# Mutating a minibinder against hemerythrin

The target is hemerythrin from Burkholderiaceae.

Target sequence: MTDSSLTGTATLAPDLLLGEPVTDATHAEFVQLLDAATRADDAGFLAALDAWIDHTRHHFGQEEAWMEAMAFGPQHCHRGEHEQVLAVAGAVRDKVAEGDLALGRRLLSELPGWFDQHVKGMDAMMVNHMRENGFSLIEAPPEQAGQMA

Starting minibinder sequence: QAVPFSDLSREELVEYLRALAEQSQTMVRLNAIIFNDPDYDDDDDEEEFFGGFFRNIEEFMEQAEEYDPELAREAKRDLERAYALFRRRRRRRR

This is the structural model for those sequences.
Amino acid sequence: MTDSSLTGTATLAPDLLLGEPVTDATHAEFVQLLDAATRADDAGFLAALDAWIDHTRHHFGQEEAWMEAMAFGPQHCHRGEHEQVLAVAGAVRDKVAEGDLALGRRLLSELPGWFDQHVKGMDAMMVNHMRENGFSLIEAPPEQAGQMA
Amino acid sequence: QAVPFSDLSREELVEYLRALAEQSQTMVRLNAIIFNDPDYDDDDDEEEFFGGFFRNIEEFMEQAEEYDPELAREAKRDLERAYALFRRRRRRRR
């Protein structure tokens, strides 16, 4: 009975672990929320989709702040991917709110493939750059870096 | 306009260009979700919604071209294929 709905949460695949604890935890939450939305019945689907969107917007914003604090050269393409995923998700979410749940479920079926490539490529490059330049997310939280006046 | 690549090693740039090419293919599939919706038929919304995304990638490819033109050219070709598929799907829904 340890495999209840509360403990049946999907786990981040081992080949997606980047070895950076903050990033790995946030990616695990992305997978958990995506799985929750996938499993939601029609009545709970929009709320689960919104939870995934809210988490994803926050997660992408954190990465973008880290890249800017590091002056990471290719951040504009990385940011562009983030913006386009959120734009697609927002457009789909509006259709789901109007009753087109099939479109929302199609989005969720495509997101794991996008996420796999994004983590293995762009996020891995970002994390490797952090590590090689001594940029620590634990000792210098990105929220402090993003609060410039 | 000058474009700095001093923050990346050559190896990092190569890996990023490869990742971008692979990412563009998955982004075509995500974008297609919207373009299979028959309510999407405004050409101005198409340019505003997706044109900025492709322009950002093209700007990066122009920077990378000065550093590794063969790899940048390959990534540009993949990007253009993705954009052409996007445009073709839009027109078919009309």
């Amino acid at each position: 009975m340890t495999d209840s709905s509360l403990t049946g949460t999907a786990t981040l695949a081992p080949d997606l672990l980047l070895g950076e604890p903050v990033t790995d935890a946030t990616h695990a939450e992305f997978v958990q929320l995506l799985d929750a939305a996938t499993r939601a019945d029609d009545a709970g689907f929009l709320a689960a989709l919104d939870a995934w969107i809210d988490h994803t917007r926050h997660h992408f914003g954190q990465e973008e702040a880290w890249m800017e604090a590091m002056a990471f050269g290719p951040q504009h393409c990385h940011r562009g991917e983030h913006e386009q995923v959120l734009a697609v998700a927002g457009a789909v979410r509006d259709k789901v709110a109007e009753g087109d749940l099939a479109l929302g479920r199609r989005l969720l079926s495509e997101l794991p493939g996008w996420f796999d490539q994004h983590v293995k490529g762009m996020d891995a490059m970002m994390v490797n750059h952090m590590r090689e330049n001594g940029f620590s997310l634990i000792e210098a939280p990105p929220e402090q870096a993003g609060q410039m006046a | 306009q000058a474009v700095p690549f001093s923050d990346l090693s050559r190896e990092e740039l190569v890996e990023y260009l490869r990742a971008l090419a692979e990412q563009s293919q998955t982004m075509v599939r995500l974008n297609a979700i919207i373009f299979n919706d028959p309510d999407y038929d405004d050409d101005d919304d198409e340019e505003e919604f997706f044109g900025g995304f492709f322009r950002n990638i093209e700007e990066f490819m122009e920077q990378a071209e000065e550093y590794d033109p063969e790899l940048a050219r390959e990534a540009k070709r993949d990007l253009e294929r993705a954009y052409a598929l996007f445009r073709r799907r839009r027109r078919r829904r009309r």

All structures and binding effects here are model predictions, and experiments might show something different.

## 1. Binder positions 34 and 56

Does changing isoleucine 34 to glutamine and asparagine 56 to aspartate improve binding?

No, the prediction is a regression. In the parent sequence, Ile34 on helix 1 rests against the target's Val88 and Ala91, while Asn56 on helix 2 only grazes the target. The variant has no reliable pose, so its contacts are unknown. A polar glutamine may suit that nonpolar patch poorly, but either mutation could be responsible.

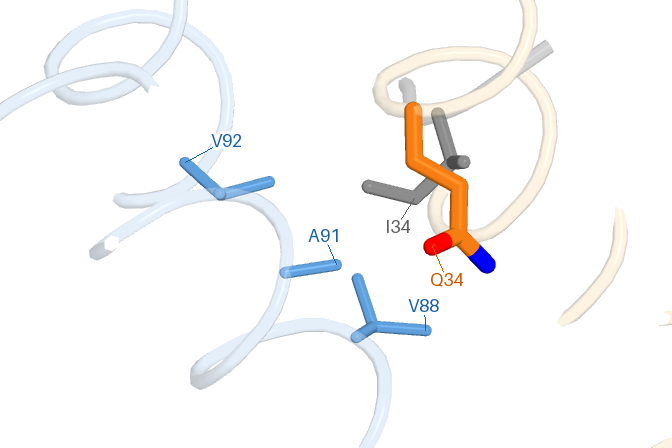
Isoleucine 34 to glutamine, with the old side chain in gray, the new one in orange, and the target's Val88, Ala91 and Val92 in blue. In every panel, a dashed line is a polar contact in that particular model; a bond that most other predictions lack is treated as absent in the text.

## 2. Binder positions 34 and 37

What is the likely effect of isoleucine 34 to lysine together with aspartate 37 to arginine?

Likely a loss in binding. The binder gives up nonpolar Ile34 and also Asp37, a loop residue that forms a salt bridge with the target's Lys95. Positive charges near that lysine could be repelled, though the model cannot place this variant with confidence and the mutations are not tested separately.

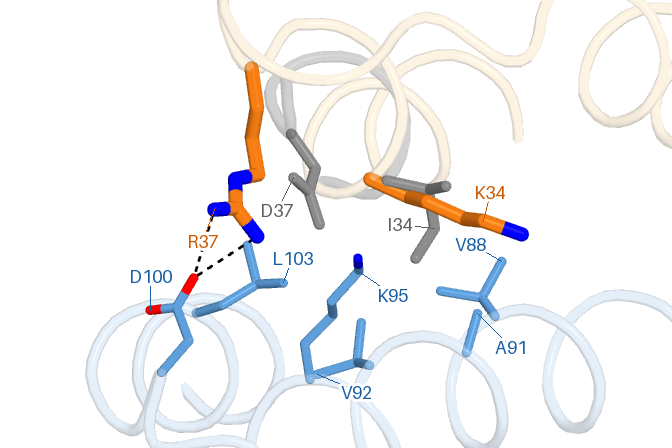
Isoleucine 34 to lysine and aspartate 37 to arginine, with target residues including Val88, Ala91, Lys95 and Asp100.

## 3. Binder positions 20 and 31

If I introduce leucine 20 to methionine and asparagine 31 to arginine, does binding go down?

Yes, it is predicted to drop. On the parent's helix 1, Leu20 lies against the target's Cys77 and Met122, and Asn31 hydrogen-bonds to the target's Gln84. Both replacements are longer and more flexible and may fit less well, but no dependable pose emerges to check this.

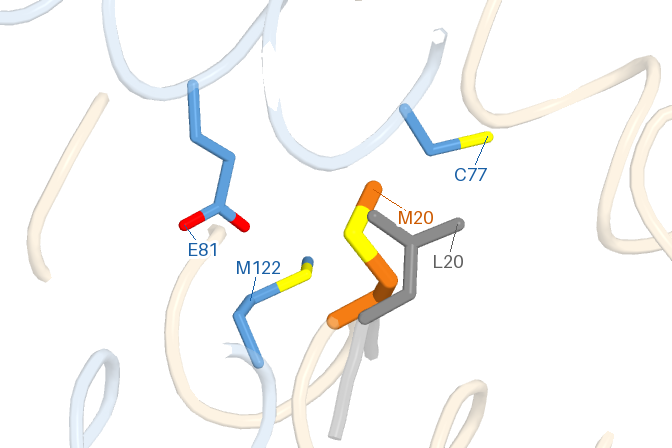
Leucine 20 to methionine, with the target's Cys77, Glu81 and Met122.

## 4. Binder position 4

How does binding shift, if at all, with proline 4 to isoleucine?

Predicted binding shifts sharply upward. Pro4, in the binder's opening loop, has no lasting contact with the target, whereas Ile4 settles against the target's Gly73. The binder's Arg29 also gains packing against the target's Glu110. Removing proline's ring may free the loop to lay a nonpolar side chain on the surface. This variant becomes the parent sequence.

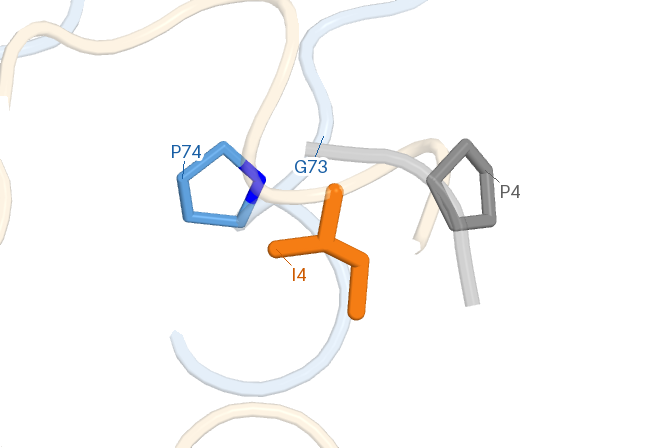
Proline 4 to isoleucine near the target's Gly73 and Pro74, with the old binder overlaid on the new pose.

## 5. Binder positions 27 and 49

Is the variant with methionine 27 to leucine and phenylalanine 49 to valine an improvement?

No, it is a large predicted regression. Met27 on helix 1 reaches the target's Glu81, Gln84, Val85 and Trp114, and Phe49 on helix 2 covers the target's Ala87, Val88 and Ala91. Neither replacement holds a stable contact, and the binder's Gln23 and Thr26 lose contacts too. The shorter side chains probably lack the reach, although their separate effects are unknown.

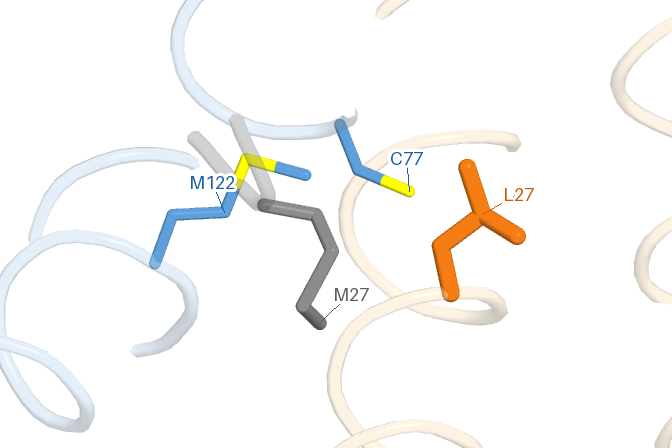
Methionine 27 to leucine, with the target's Cys77 and Met122 and the old binder overlaid on the new pose.

## 6. Binder position 2

What is the likely effect of alanine 2 to valine?

Likely no real change in binding. Neither side chain makes lasting contact with the target from this end of the binder, so the extra nonpolar bulk apparently goes unused. The parent sequence keeps Ala2.

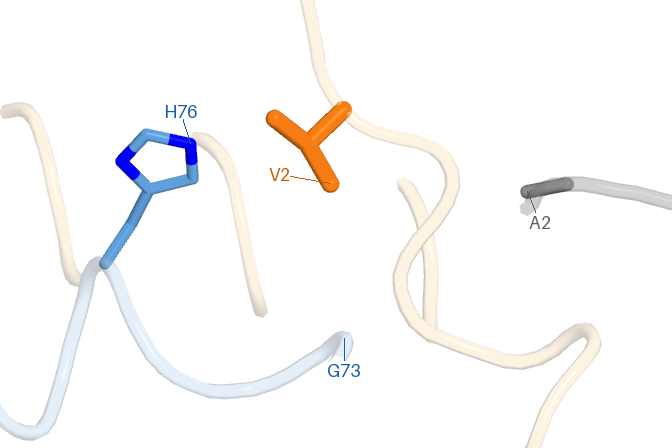
Alanine 2 to valine, with the target's Gly73 and His76 and the old binder overlaid on the new pose.

## 7. Binder positions 16 and 22

If I introduce tyrosine 16 to phenylalanine and glutamate 22 to alanine, does binding go down?

No, it is predicted to go up. On helix 1, Phe16 gives up the tyrosine's hydrogen bond to the backbone of the target's Pro74 but keeps the packing against Pro74, Cys77, Met122 and Met125. This largely nonpolar patch seems to need the ring more than the hydroxyl. The binder's residue 22 only brushes the target's Gln117, before and after. Neither mutation can be credited alone, and both join the parent sequence.

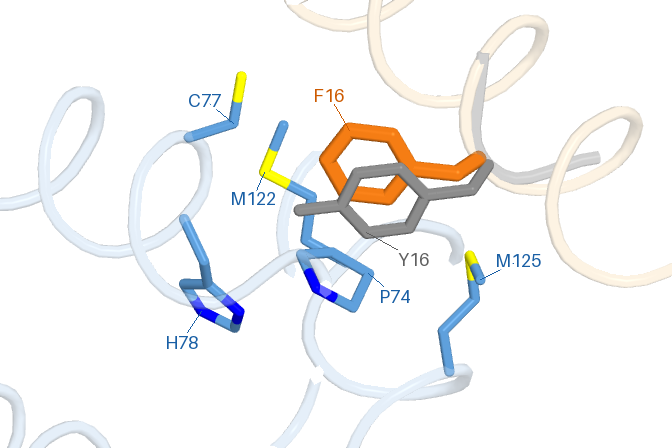
Tyrosine 16 to phenylalanine, with the target's Pro74, Cys77, His78, Met122 and Met125.

## 8. Binder position 40

Can you tell me how binding shifts, if at all, with tyrosine 40 to phenylalanine?

It shifts upward in the prediction. Tyr40, in a binder loop, only skims the target's Ala91 and Lys95, and Phe40 has no consistent contact, so the contacts do not explain the gain. The mutation is carried into the parent sequence.

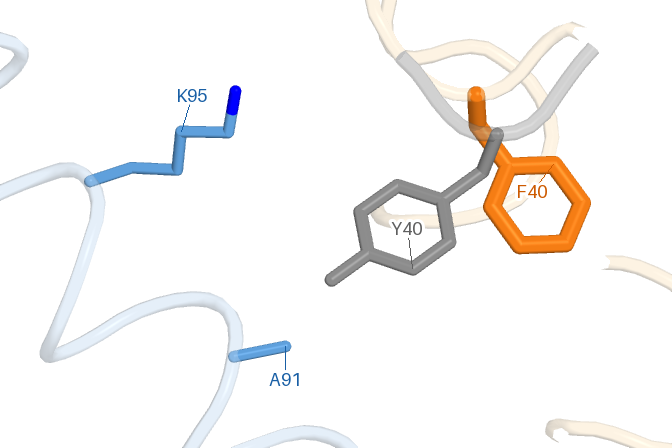
Tyrosine 40 to phenylalanine, with the target's Ala91 and Lys95.

## 9. Binder positions 33 and 56

Does changing isoleucine 33 to valine and asparagine 56 to leucine improve binding?

No, the model predicts a major regression. Val33 on helix 1 keeps the isoleucine's contacts with the target's Leu103, Arg106 and Leu107. Asn56 lightly touches the target's His76, Cys77 and Gly80, while Leu56 skims only His76. Elsewhere, the binder's Leu20 loses its packing and its Gln23 loses a hydrogen bond to the target's Glu81, despite new contacts around the target's Gln117 and His118. Helix 1 appears to sit differently, but this trial cannot say which mutation is the cause.

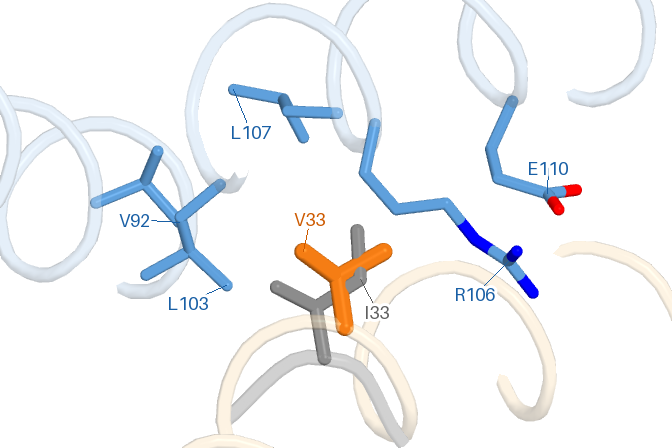
Isoleucine 33 to valine, with target residues including Leu103, Arg106 and Leu107.

## 10. Binder position 23

What is the likely effect of glutamine 23 to glycine?

Likely a large loss in binding. From the middle of helix 1, Gln23 hydrogen-bonds to the target's Glu81 and His118 and nestles against its Trp114 and Met122. Glycine has no side chain to do this and scarcely reaches Glu81. It probably leaves a gap and may also loosen the helix.

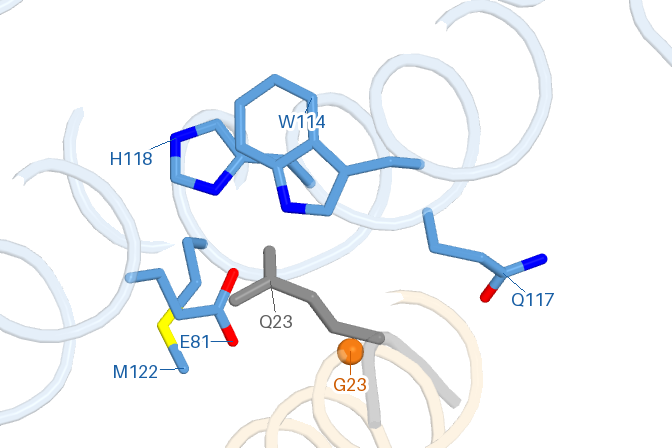
Glutamine 23 to glycine, with the target's Glu81, Trp114, Gln117, His118 and Met122.

## 11. Binder position 6

If I introduce serine 6 to glycine, does binding go down?

No, predicted binding holds steady. This position in the opening loop has no persistent target contact with either residue, so there seems little to lose. The parent sequence keeps Ser6.

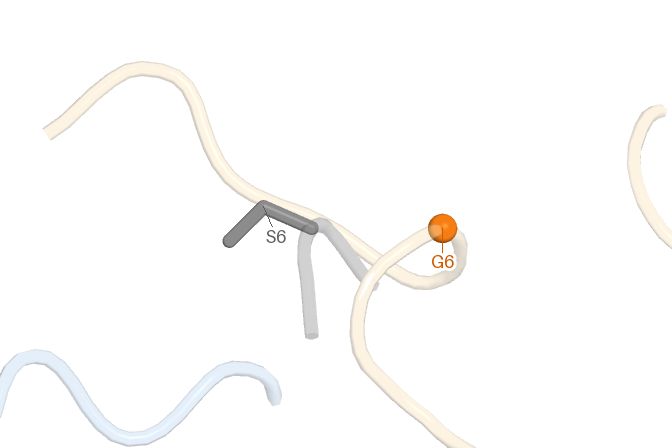
Serine 6 to glycine, with the old binder overlaid on the new pose and no target residue near enough to draw.

## 12. Binder position 60

How does binding shift, if at all, with phenylalanine 60 to glutamate?

It shifts steeply downward in the model. Phe60 on helix 2 leans on the target's Cys77. Glu60 still touches that residue, but a carboxylate is probably a poor substitute for a nonpolar ring there. The binder's Phe49 and Gln23 also lose their packing on the target's Val88 and Trp114, respectively.

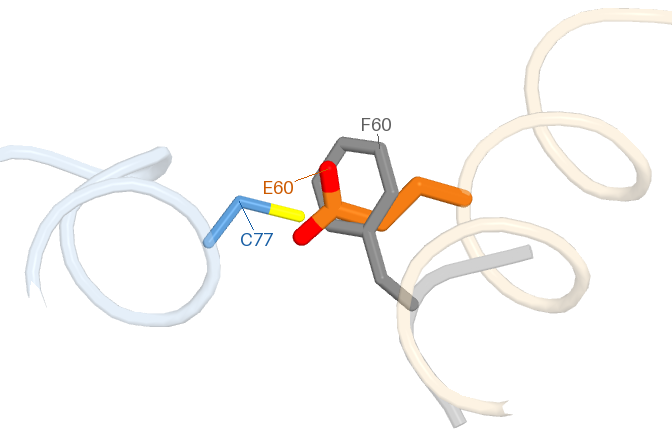
Phenylalanine 60 to glutamate, with the target's Cys77.

## 13. Binder position 19

Does the alanine 19 to isoleucine variant represent an improvement?

No, it is a large predicted regression. Ala19 on helix 1 sits against the target's Gly121, and Ile19 extends to Met122 and Met125 as well. However, the binder's Glu15, Leu20 and Gln23 lose their packing on the target's Met125, Met122 and Trp114, respectively. A target glycine allows a close approach, and the bulkier isoleucine may wedge the helix out of place.

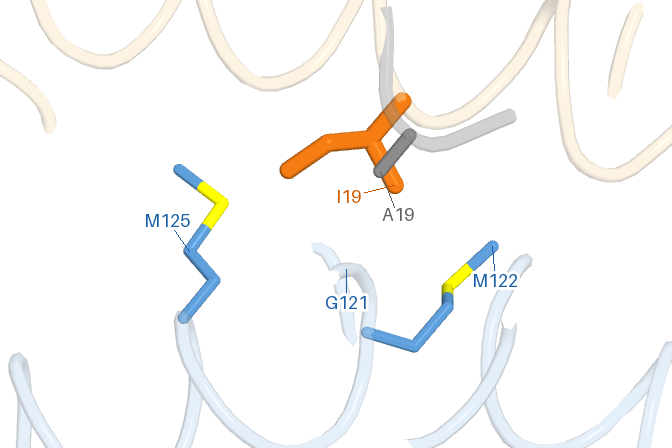
Alanine 19 to isoleucine, with the target's Gly121, Met122 and Met125.

## 14. Binder position 56

What is the likely effect of asparagine 56 to leucine on its own?

Likely a large loss in binding. Leu56 presses on the target's Cys77, which Asn56 only grazes, while the binder's Leu20 loses Cys77 and its Gln23 loses the target's Trp114. The leucine may disturb how helix 1 sits. This mutation could therefore account for trial 9, leaving the effect of Val33 unresolved.

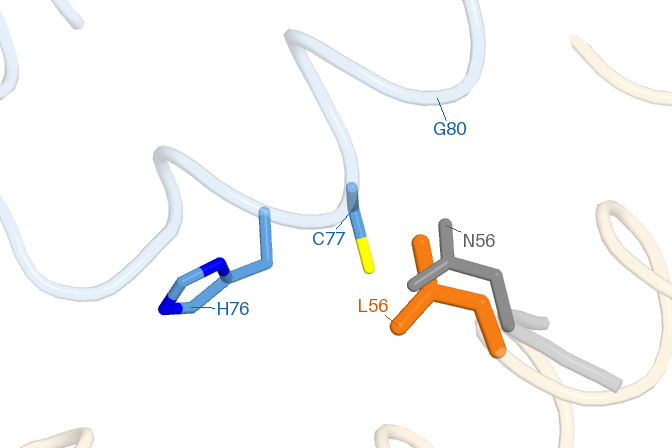
Asparagine 56 to leucine, with the target's His76, Cys77 and Gly80.

## 15. Binder position 27

If I introduce methionine 27 to isoleucine, does binding go down?

Yes, it is predicted to drop sharply. Ile27 keeps the target's Glu81 and Gln84 but no longer reaches Val85 or Trp114, and the binder's Gln23 loses its hydrogen bond to Glu81. Along with the leucine in trial 5, this suggests that the site needs methionine's long, unbranched chain.

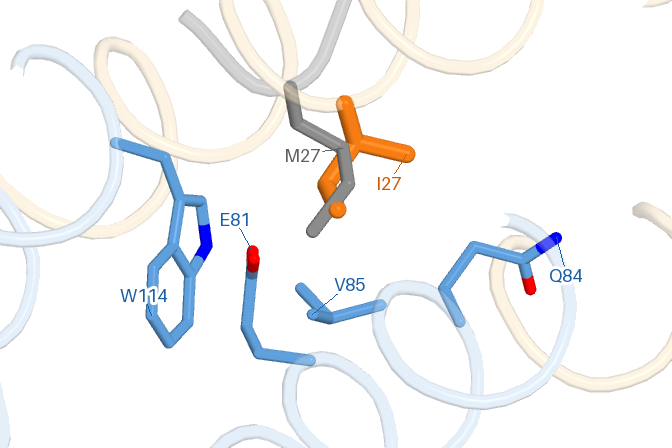
Methionine 27 to isoleucine, with the target's Glu81, Gln84, Val85 and Trp114.

## 16. Binder position 37

Can you tell me how binding shifts, if at all, with aspartate 37 to glutamate?

Predicted binding shifts downward. Glu37 touches the target's Leu103 but loses the salt bridge to Lys95, while staying close to the target's negative Asp100. The longer side chain seems to keep the repulsion without the attraction.

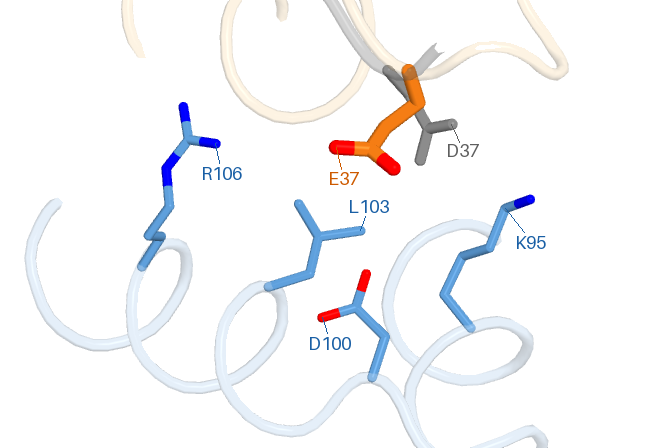
Aspartate 37 to glutamate, with the target's Lys95, Asp100, Leu103 and Arg106.

## 17. Binder positions 3 and 19

Does changing valine 3 to aspartate and alanine 19 to isoleucine improve binding?

No, a large regression is predicted. Position 3, in the opening loop, has no lasting target contact with either residue. Ile19 lies against the target's Gly121 and Met122, and the binder's Glu15, Leu20 and Gln23 lose the same packing as in trial 13. Isoleucine is the probable cause, and Asp3 does not rescue it.

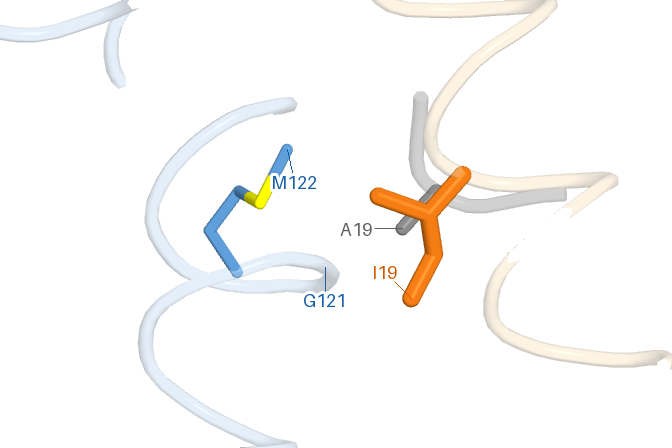
Alanine 19 to isoleucine, with the target's Gly121 and Met122.

## The best design

The best design comes from trial 8 and carries proline 4 to isoleucine, tyrosine 16 to phenylalanine, glutamate 22 to alanine and tyrosine 40 to phenylalanine. It is predicted to bind far better than the starting design, with a confidently modelled interface.

Final sequence: QAVIFSDLSREELVEFLRALAAQSQTMVRLNAIIFNDPDFDDDDDEEEFFGGFFRNIEEFMEQAEEYDPELAREAKRDLERAYALFRRRRRRRR

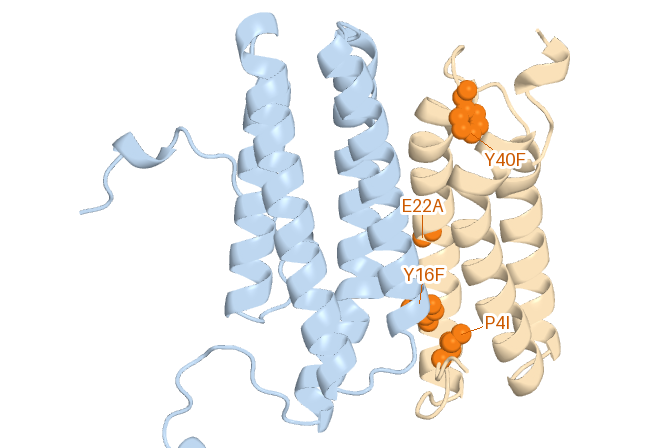
The whole final complex, with the target in pale blue, the binder in pale orange and the side chains that differ from the start as orange spheres.

## What this target wants from a binder

The predictions favor a closely fitted helix 1. The binder's Phe16 and Leu20 cover the nonpolar patch around the target's Cys77 and Met122, and a small Ala19 faces the target's Gly121. At the center, the binder's Gln23 supplies hydrogen bonds and its Met27 supplies reach toward the target's Val85 and Trp114. Farther along, the binder's Leu30, Ile33 and Ile34 provide nonpolar packing, though none is tested alone.

On helix 2, the predictions favor keeping the rings of Phe49 and Phe60 and the small, polar Asn56. In the binder's loops, they favor a short acid at 37 to pair with the target's Lys95. They also favor isoleucine at 4 and phenylalanine at 40, although neither holds a steady target contact in the final model.

The changes to avoid in the binder are bulk at 19, glycine at 23, branching at 27, a longer side chain at 37, leucine at 56 and negative charge at 60. Even a side chain that gains contacts can weaken predicted binding, apparently by displacing its neighbors.